# Mutating a nanobody against YknY

The target is the ABC transporter ATP-binding protein YknY, possibly a single domain of it.

Target sequence: MNVPYRLPETEPIIEAVGVTRTFGKGSAAVHALRGANLSIAPGRLVALRGRSGSGKTTLLNMLGSLDRPTDGAIYFKGKDITGWSDKQRNELRRTELGLIFQSFALVPYMSAYENVEFGLRIAGIAASKRREYAEQALDFVGLKPRMKHRPFELSGGEQQRVAIARAIAHRPSLLLADEPTAELDSRMGLQVMKVFKDLVQQERMTIILTTHDPAIMEIVDQVYALEDGHIVEQG

Starting nanobody, numbered sequentially along the chain: QVQLQESGGGLVQPGGSLRLSCAASGDIFSIYAMGWYRQSPGKQRELVATITNRGRTVHVYSVKGRFTISRENAKNAWYLQMNSLKPEDTGVYYCHAHLRSGKDSWGQGTQVTVSS

This is the structural model for those sequences.
Amino acid sequence: MNVPYRLPETEPIIEAVGVTRTFGKGSAAVHALRGANLSIAPGRLVALRGRSGSGKTTLLNMLGSLDRPTDGAIYFKGKDITGWSDKQRNELRRTELGLIFQSFALVPYMSAYENVEFGLRIAGIAASKRREYAEQALDFVGLKPRMKHRPFELSGGEQQRVAIARAIAHRPSLLLADEPTAELDSRMGLQVMKVFKDLVQQERMTIILTTHDPAIMEIVDQVYALEDGHIVEQG
Amino acid sequence: QVQLQESGGGLVQPGGSLRLSCAASGDIFSIYAMGWYRQSPGKQRELVATITNRGRTVHVYSVKGRFTISRENAKNAWYLQMNSLKPEDTGVYYCHAHLRSGKDSWGQGTQVTVSS
């Protein structure tokens, strides 16, 4: 019998294997994650959905090396990062990850350009490359003409697109976004989601976001639903 | 769709051993990860061990060194070898499949009772 050569399978960019997270002790303990499994192929737009308190932000924190699992393992590009030192985790976040975890969080006295350039400085991008990278990122999100504006001169949607540009300017492998459209009206939210889709389609970025918005589920490539710290079967 | 059936539970003395089996049928190629969960009286269901289709395994701290999850691809079966059993291991053990789609499937459970 001719069994064809083993076809290569896409290596996941990030995996969670039996990830648990428990806060506190005894009867007062909160079991935020109870055995989460996921495997994300590169170049995908992925949503973690669930109600407030379902564990989706906790899981995103694990994937972003902002917190450590109680049990289980996290793999990034095939390497087990679960037991990495704080220094290794800081380097991972600085160079490989783009993180969007707070409402915009732009420095209010810096222009859109300066906000993005500051992120490039933190990521360790050489000074000679920072202007080019910052302008490319702002151009990608459609804000190059407004790059000299400060946050108070920008709409909420424009501020979020600056935050996206800051998070991607150094060309991370993985972008993690916690409720990235929650503070936006539907029109501004769609503009942000179009930026994410373009990043995946044109730049082959991998993006994992959290949301409870059903409309976003129709846009993404893959959905993981969380309930009470478990990934549950969707009906 | 995936259907799961557990077997191998029973009554055992402390220090004893049991081997739980989980047989899967249906769309078994969609399974990304298989796990064993247990539910002790009065408590919520909790993870015991998991194994992925790439062979990565996790055992929670309370069972590490005593329990071993494994699989037998030829039989589409997964196992939990439980050694050095303690009364606190008593509970209903569930086989769980996490599918690549993100959905999951649960077995009906098998009772494990550890008492002197």

All structures and binding effects described here are computed, not measured.

## Lys103His

The first candidate puts histidine in place of CDR3 Lys103, which rests against target Glu233. Predicted affinity is retained from the parent sequence, meaning the best design so far. His103 lies against the same glutamate, so a full positive charge seems unnecessary here. Elsewhere, binder Arg54 picks up a salt bridge to target Glu9, without evident benefit. We keep lysine.

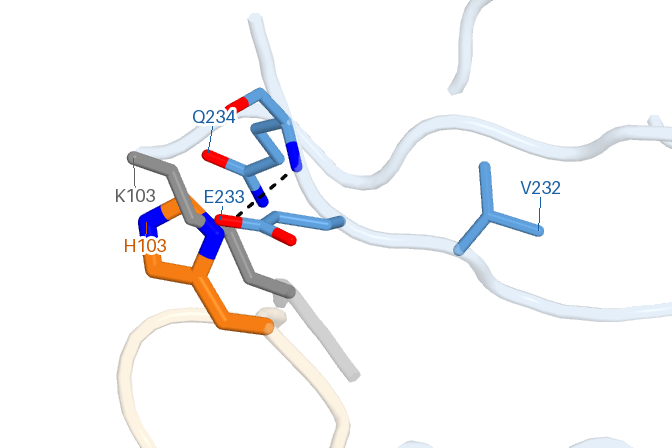
Lys103His near target Val232, Glu233 and Gln234, with the old side chain gray, the new one orange and the target's residues blue. Only one of the repeated predictions is pictured each time, with dashes for its possible hydrogen bonds; a bond that most other predictions lack is treated as absent in the text.

## Tyr32Thr

Tyr32, in CDR1, hydrogen-bonds to target Glu15 and lies across Asn37, Leu38 and Ser39. With threonine there, binding is expected to fall sharply relative to the parent sequence. The nanobody no longer has a reliable placement. Probably a short, branched side chain cannot cover the stretch of strand that the ring does. Tyrosine stays.

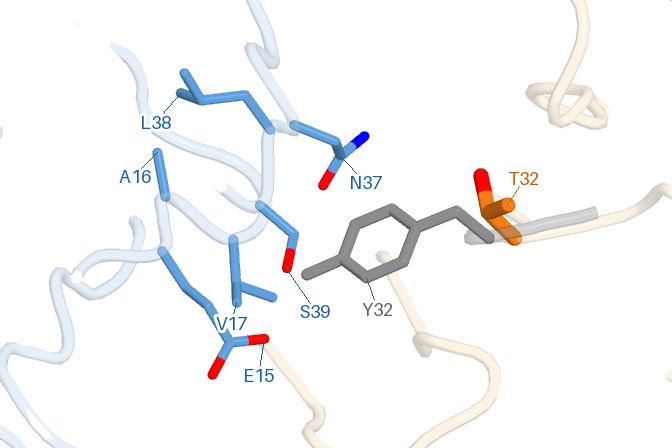
Tyr32Thr with target Glu15, Val17 and Asn37 to Ser39.

## Ser105Arg

Ser105, in CDR3, has no persistent contact with the target. Computationally, the binder carrying Ser105Arg binds comparably to the parent sequence. Arginine finds no lasting partner either, which suggests that this position contributes little to the interface. The mutation is not carried forward.

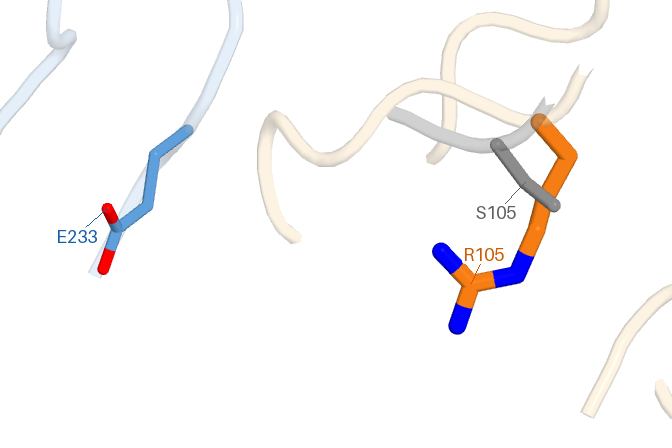
Ser105Arg and target Glu233.

## Arg56Lys and Ser105Gln

CDR2 Arg56 forms a salt bridge with target Glu15 and leans on Tyr75. This candidate makes it lysine and also changes the uninvolved Ser105 to glutamine. Predicted affinity is diminished versus the parent sequence, and both are dropped.

The modelled complex is too uncertain to read contacts from. Since position 105 tolerates arginine, I suspect Arg56Lys, though it is not isolated. Lysine keeps the charge but lacks the flat guanidinium group that can both pair with a carboxylate and lie against a ring.

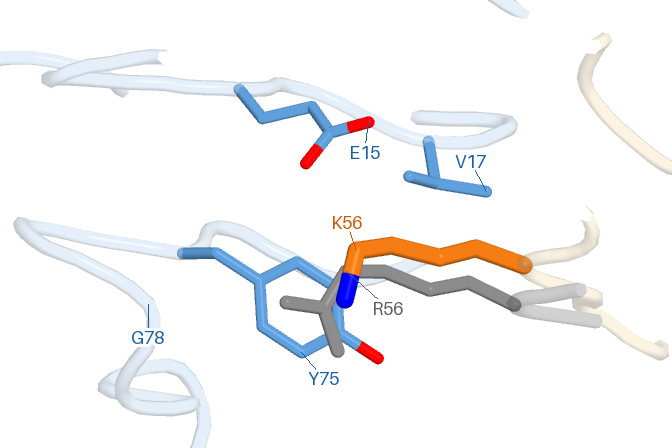
Arg56Lys among target Glu15, Val17, Tyr75 and Gly78.

## Arg56Tyr

Here Arg56, the partner of target Glu15 and Tyr75, changes alone. Once it is tyrosine, binding is expected to decrease greatly relative to the parent sequence. No convincing arrangement of the complex emerges. A tyrosine could in principle pack against Tyr75, but it cannot form the salt bridge, so the site probably wants arginine's charge and shape together. Arginine is kept.

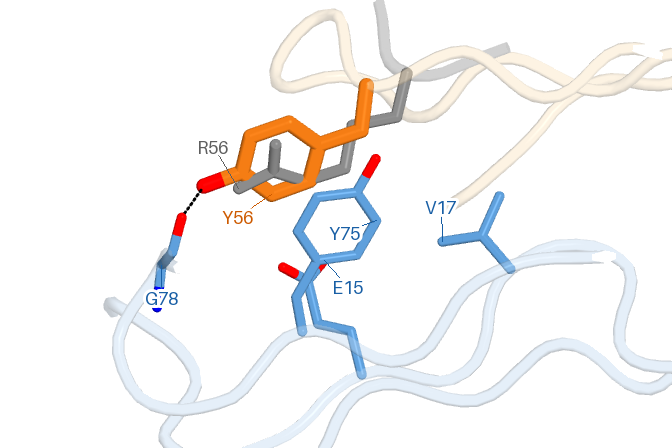
Arg56Tyr beside target Glu15, Val17 and Tyr75.

## Thr50Tyr

Thr50, in CDR2, sits against target Val17. Computationally, the binder carrying Thr50Tyr compares very unfavorably with the parent sequence, and the mutation is discarded. Its position on the target becomes uncertain. The likely trouble is space, since a large ring where threonine already meets the valine could hold the two surfaces apart.

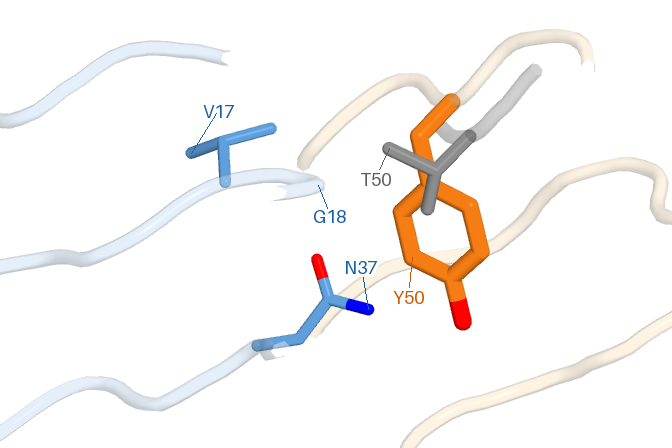
Thr50Tyr with target Val17, Gly18 and Asn37.

## Thr50Lys

The next candidate exchanges the same threonine, on target Val17, for lysine. Predicted affinity is greatly diminished versus the parent sequence, again without a dependable binding geometry. Lysine is flexible, but it is long and brings a charge toward a nonpolar contact. Together with the tyrosine result, this suggests a snug site suited to a compact, neutral residue. Thr50 remains.

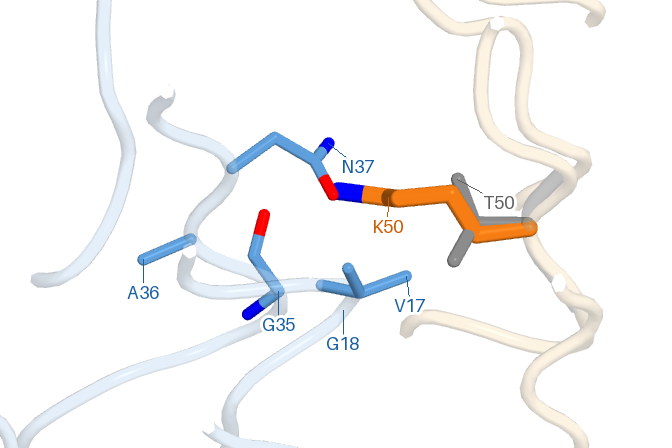
Thr50Lys, overlaid on the parent's pose, near target Val17, Gly18 and Asn37.

## Phe29Ile

Phe29, in CDR1, makes no consistent contact with the target. With isoleucine in its place, binding is expected to increase relative to the parent sequence, and this candidate becomes the new parent.

Ile29 only grazes target Pro4 and Arg6, which hardly explains the gain. Other contacts shift: binder Tyr32 trades its hydrogen bond to target Glu15 for one to the Leu38 backbone, binder Gly102 pairs backbone to backbone with target Glu233, and binder Leu47 leaves target Gly35. The benefit may be indirect, through how the loops settle.

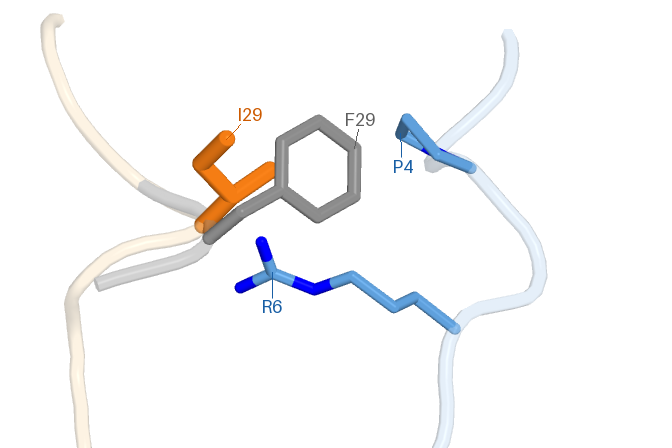
Phe29Ile near target Pro4 and Arg6.

## His98Phe and Gly102Arg

Both mutations are in CDR3, where His98 lies against target Asn37 and Ile231, and Gly102 has its backbone bond to Glu233. Computationally, the binder carrying the pair binds far more favorably than the parent sequence, and it takes over as parent.

Phe98 covers the same target residues, while the backbone of Arg102 pairs with target Gln234 instead. Binder Tyr32 moves off target Leu38 and Ser39 to touch Gln234 and hydrogen-bond to the Asn37 backbone, and binder Tyr37 gains a bond to the backbone of target Arg34. Phenylalanine may suit the nonpolar Ile231, and replacing glycine may stiffen the loop, but we cannot divide the credit.

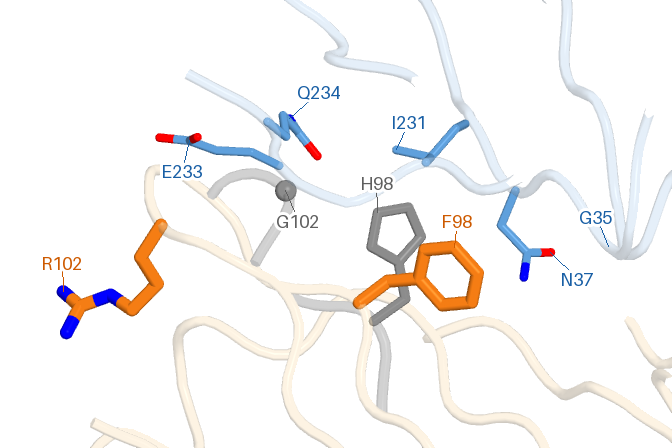
His98Phe and Gly102Arg with target Asn37, Ile231, Glu233 and Gln234.

## Thr50Gly and Arg56Gly

In the current parent, Thr50 touches target Val17 and hydrogen-bonds to Asn37, while Arg56 bridges to Glu15 and lies against Val17 and Tyr75. With both turned to glycine, predicted affinity falls far below that of the parent sequence. The nanobody cannot be placed with any assurance. Removing these side chains presumably uncovers Val17 and forfeits the salt bridge, though their shares are unknown. Neither mutation is kept.

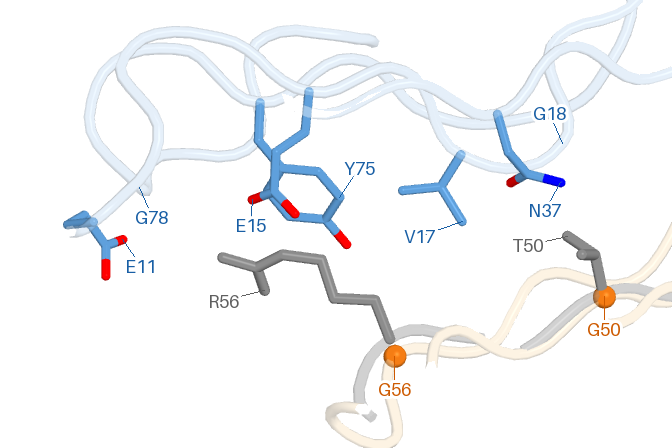
Thr50Gly and Arg56Gly, overlaid on the parent's pose, with target Glu15, Val17, Asn37 and Tyr75.

## Phe98Ile

Phe98 spans target Asn37 and Ile231 from CDR3. Once it is isoleucine, binding is expected to decrease relative to the parent sequence, so phenylalanine stays.

Ile98 keeps Asn37 but loses Ile231. Binder Tyr32 slips back onto target Leu38 and Ser39, giving up Gln234 and its bond to the Asn37 backbone. Hydrophobicity alone is apparently not enough; what seems to matter is engaging both target strands.

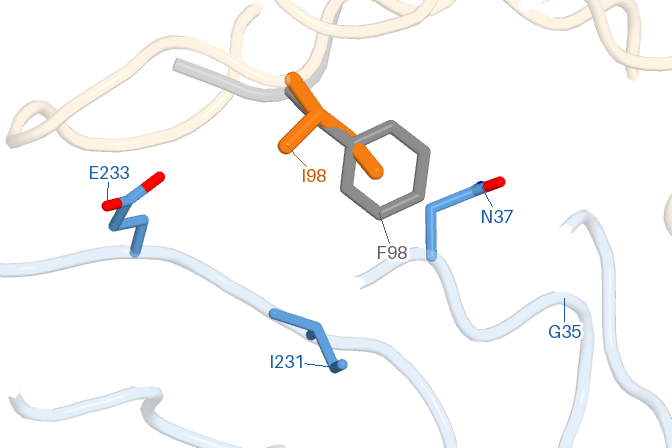
Phe98Ile with target Gly35, Asn37, Ile231 and Glu233.

## Arg54Tyr

In the parent, CDR2 Arg54 forms salt bridges with target Glu11 and Glu15 and rests on Pro12. Computationally, the binder carrying Arg54Tyr binds much less favorably than the parent sequence, and the mutation is set aside.

Tyr54 lies against target Pro8 and Pro12 and hydrogen-bonds to the Thr10 backbone, and binder Ile31 and Arg71 now reach target Tyr5. These additions apparently cannot replace a positive charge beside the glutamates.

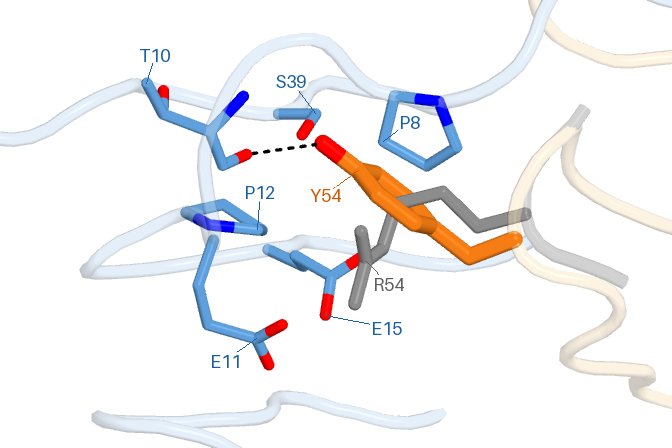
Arg54Tyr among target Pro8, Thr10, Glu11, Pro12 and Glu15.

## Tyr32His and Thr52Asn

CDR1 Tyr32 now lies on target Asn37 and Gln234 and bonds to the Asn37 backbone, while CDR2 Thr52 touches Val17. With histidine and asparagine in their respective places, predicted affinity is much diminished versus the parent sequence. Both are dropped.

His32 only brushes target Asn37, Leu38 and Gln234, and Asn52 exchanges Val17 for a hydrogen bond to Glu15. Binder Leu99 gains a backbone bond to target Gln234, but binder Thr50 loses its bond to Asn37 and Phe98 loses Ile231. The new polar contacts probably fail to repay the lost packing, and either mutation could be responsible.

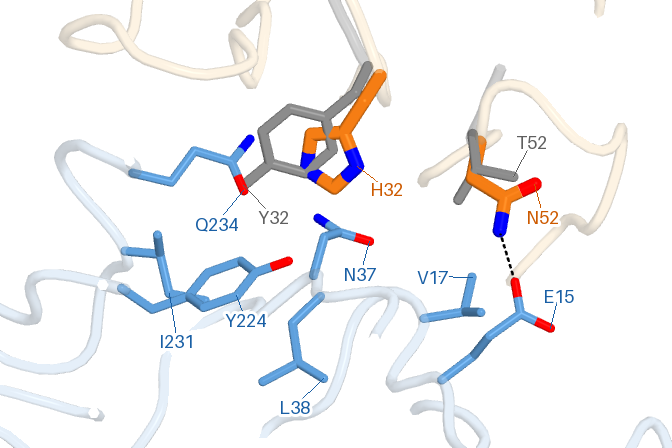
Tyr32His and Thr52Asn with target Glu15, Val17, Asn37, Leu38 and Gln234.

## Arg54Tyr and Arg100Lys

This candidate replaces Arg54, the partner of target Glu11, Pro12 and Glu15, together with CDR3 Arg100, which just skims target Gln234. Binding is expected to decrease steeply relative to the parent sequence, which we keep.

Tyr54 again meets target Pro8 and Pro12 without the salt bridges, Lys100 is as marginal as the arginine was, and binder Thr50 loses its bond to target Asn37. Arg54Tyr alone causes a large predicted loss, so it is probably sufficient to explain this one.

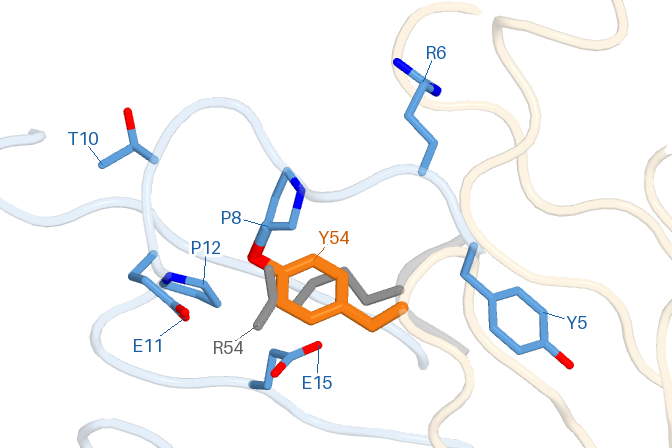
Arg54Tyr near target Pro8, Glu11, Pro12 and Glu15.

## Thr52Leu and Arg56Ser

Both CDR2 residues touch target Val17, and Arg56 also holds Glu15 and Tyr75. Computationally, the binder carrying leucine at 52 and serine at 56 binds far less favorably than the parent sequence, and neither is adopted. There is no trustworthy pose to inspect. Serine cannot supply the salt bridge, and leucine may crowd the valine, but the pair gives no separate verdict on leucine.

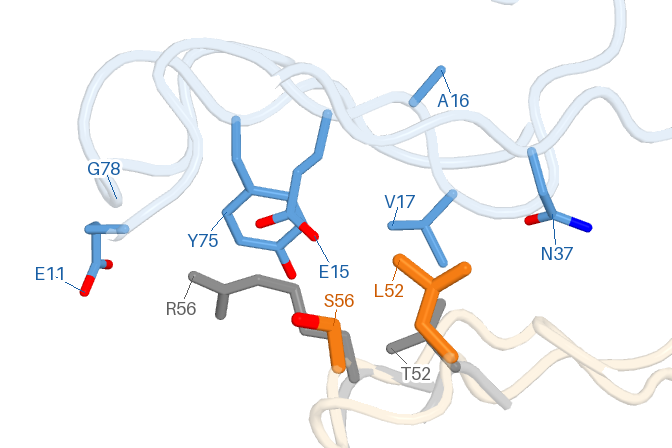
Thr52Leu and Arg56Ser with target Glu15, Val17, Asn37 and Tyr75.

## Phe98Asn and Arg100Thr

In CDR3, Phe98 packs against target Asn37 and Ile231, and Arg100 has only its glancing contact with Gln234. With asparagine at 98 and threonine at 100, predicted affinity improves over the parent sequence, and both mutations are carried forward.

Asn98 hydrogen-bonds to target Asn37 and the Ile231 backbone, and Thr100 settles against Gln234. Binder Thr50 gains contact with target Gly18 and releases its bond to Asn37. The amide seems to link by hydrogen bonds the strands that phenylalanine linked by packing, although the gain could equally come from Thr100.

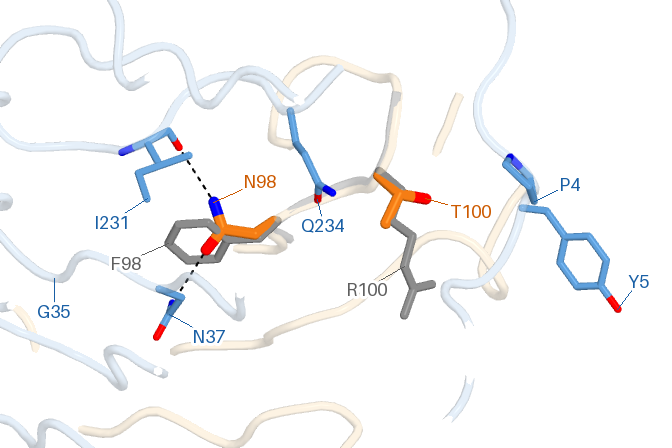
Phe98Asn and Arg100Thr with target Asn37, Ile231 and Gln234.

## Ile29Ser

CDR1 Ile29 now rests against target Tyr5. Once it is serine, binding is expected to stay level with the parent sequence. Ser29 makes no regular contact, so the Tyr5 interaction appears dispensable. The earlier gain at this position may owe more to removing phenylalanine than to adding isoleucine. We keep Ile29.

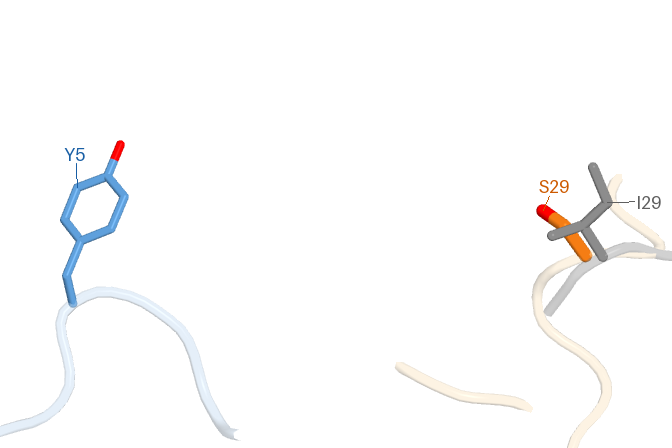
Ile29Ser and target Tyr5.

## The resulting design

The best design overall carries Phe29Ile, His98Asn, Arg100Thr and Gly102Arg. It is predicted to bind far better than the starting nanobody, with a confidently modelled interface.

Final sequence: QVQLQESGGGLVQPGGSLRLSCAASGDIISIYAMGWYRQSPGKQRELVATITNRGRTVHVYSVKGRFTISRENAKNAWYLQMNSLKPEDTGVYYCHANLTSRKDSWGQGTQVTVSS

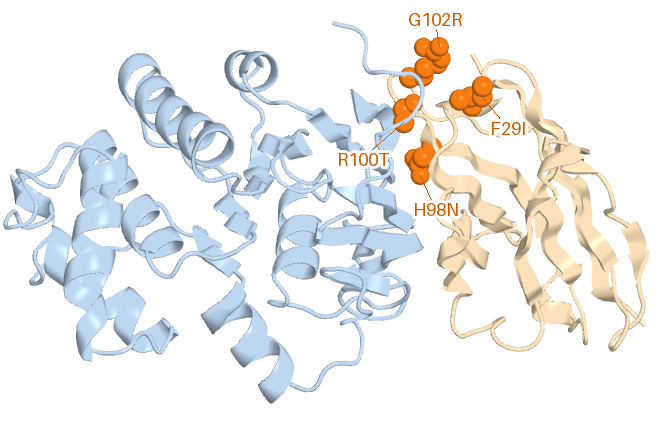
The whole final complex, with the target pale blue, the binder pale orange and the side chains that differ from the start as orange spheres.

## What YknY wants from a binder

The predictions favor keeping CDR2 as it is: arginines at 54 and 56 for the acidic patch of target Glu11 and Glu15, and compact threonines at 50 and 52 against target Val17. In CDR1 they favor tyrosine at 32, lying over target Asn37. The framework also contributes, with binder Tyr37 on target His230, Gln44 on Arg34, and Val60 and Tyr61 on Asp71, though these positions are untested.

The predicted gains come from CDR1 position 29 and from CDR3. Position 98 appears to need a side chain that engages both target Asn37 and Ile231, and the best combination has asparagine there with threonine at 100. In that design, binder Ser101 and Asp104 pair backbone to backbone with target Gln234 and Val232. Positions 103 and 105 tolerate the single substitutions tried, and 29 accepts isoleucine or serine.

The predictions argue against giving up either CDR2 arginine, placing a bulky or charged residue at 50, shrinking Tyr32, or using isoleucine at 98.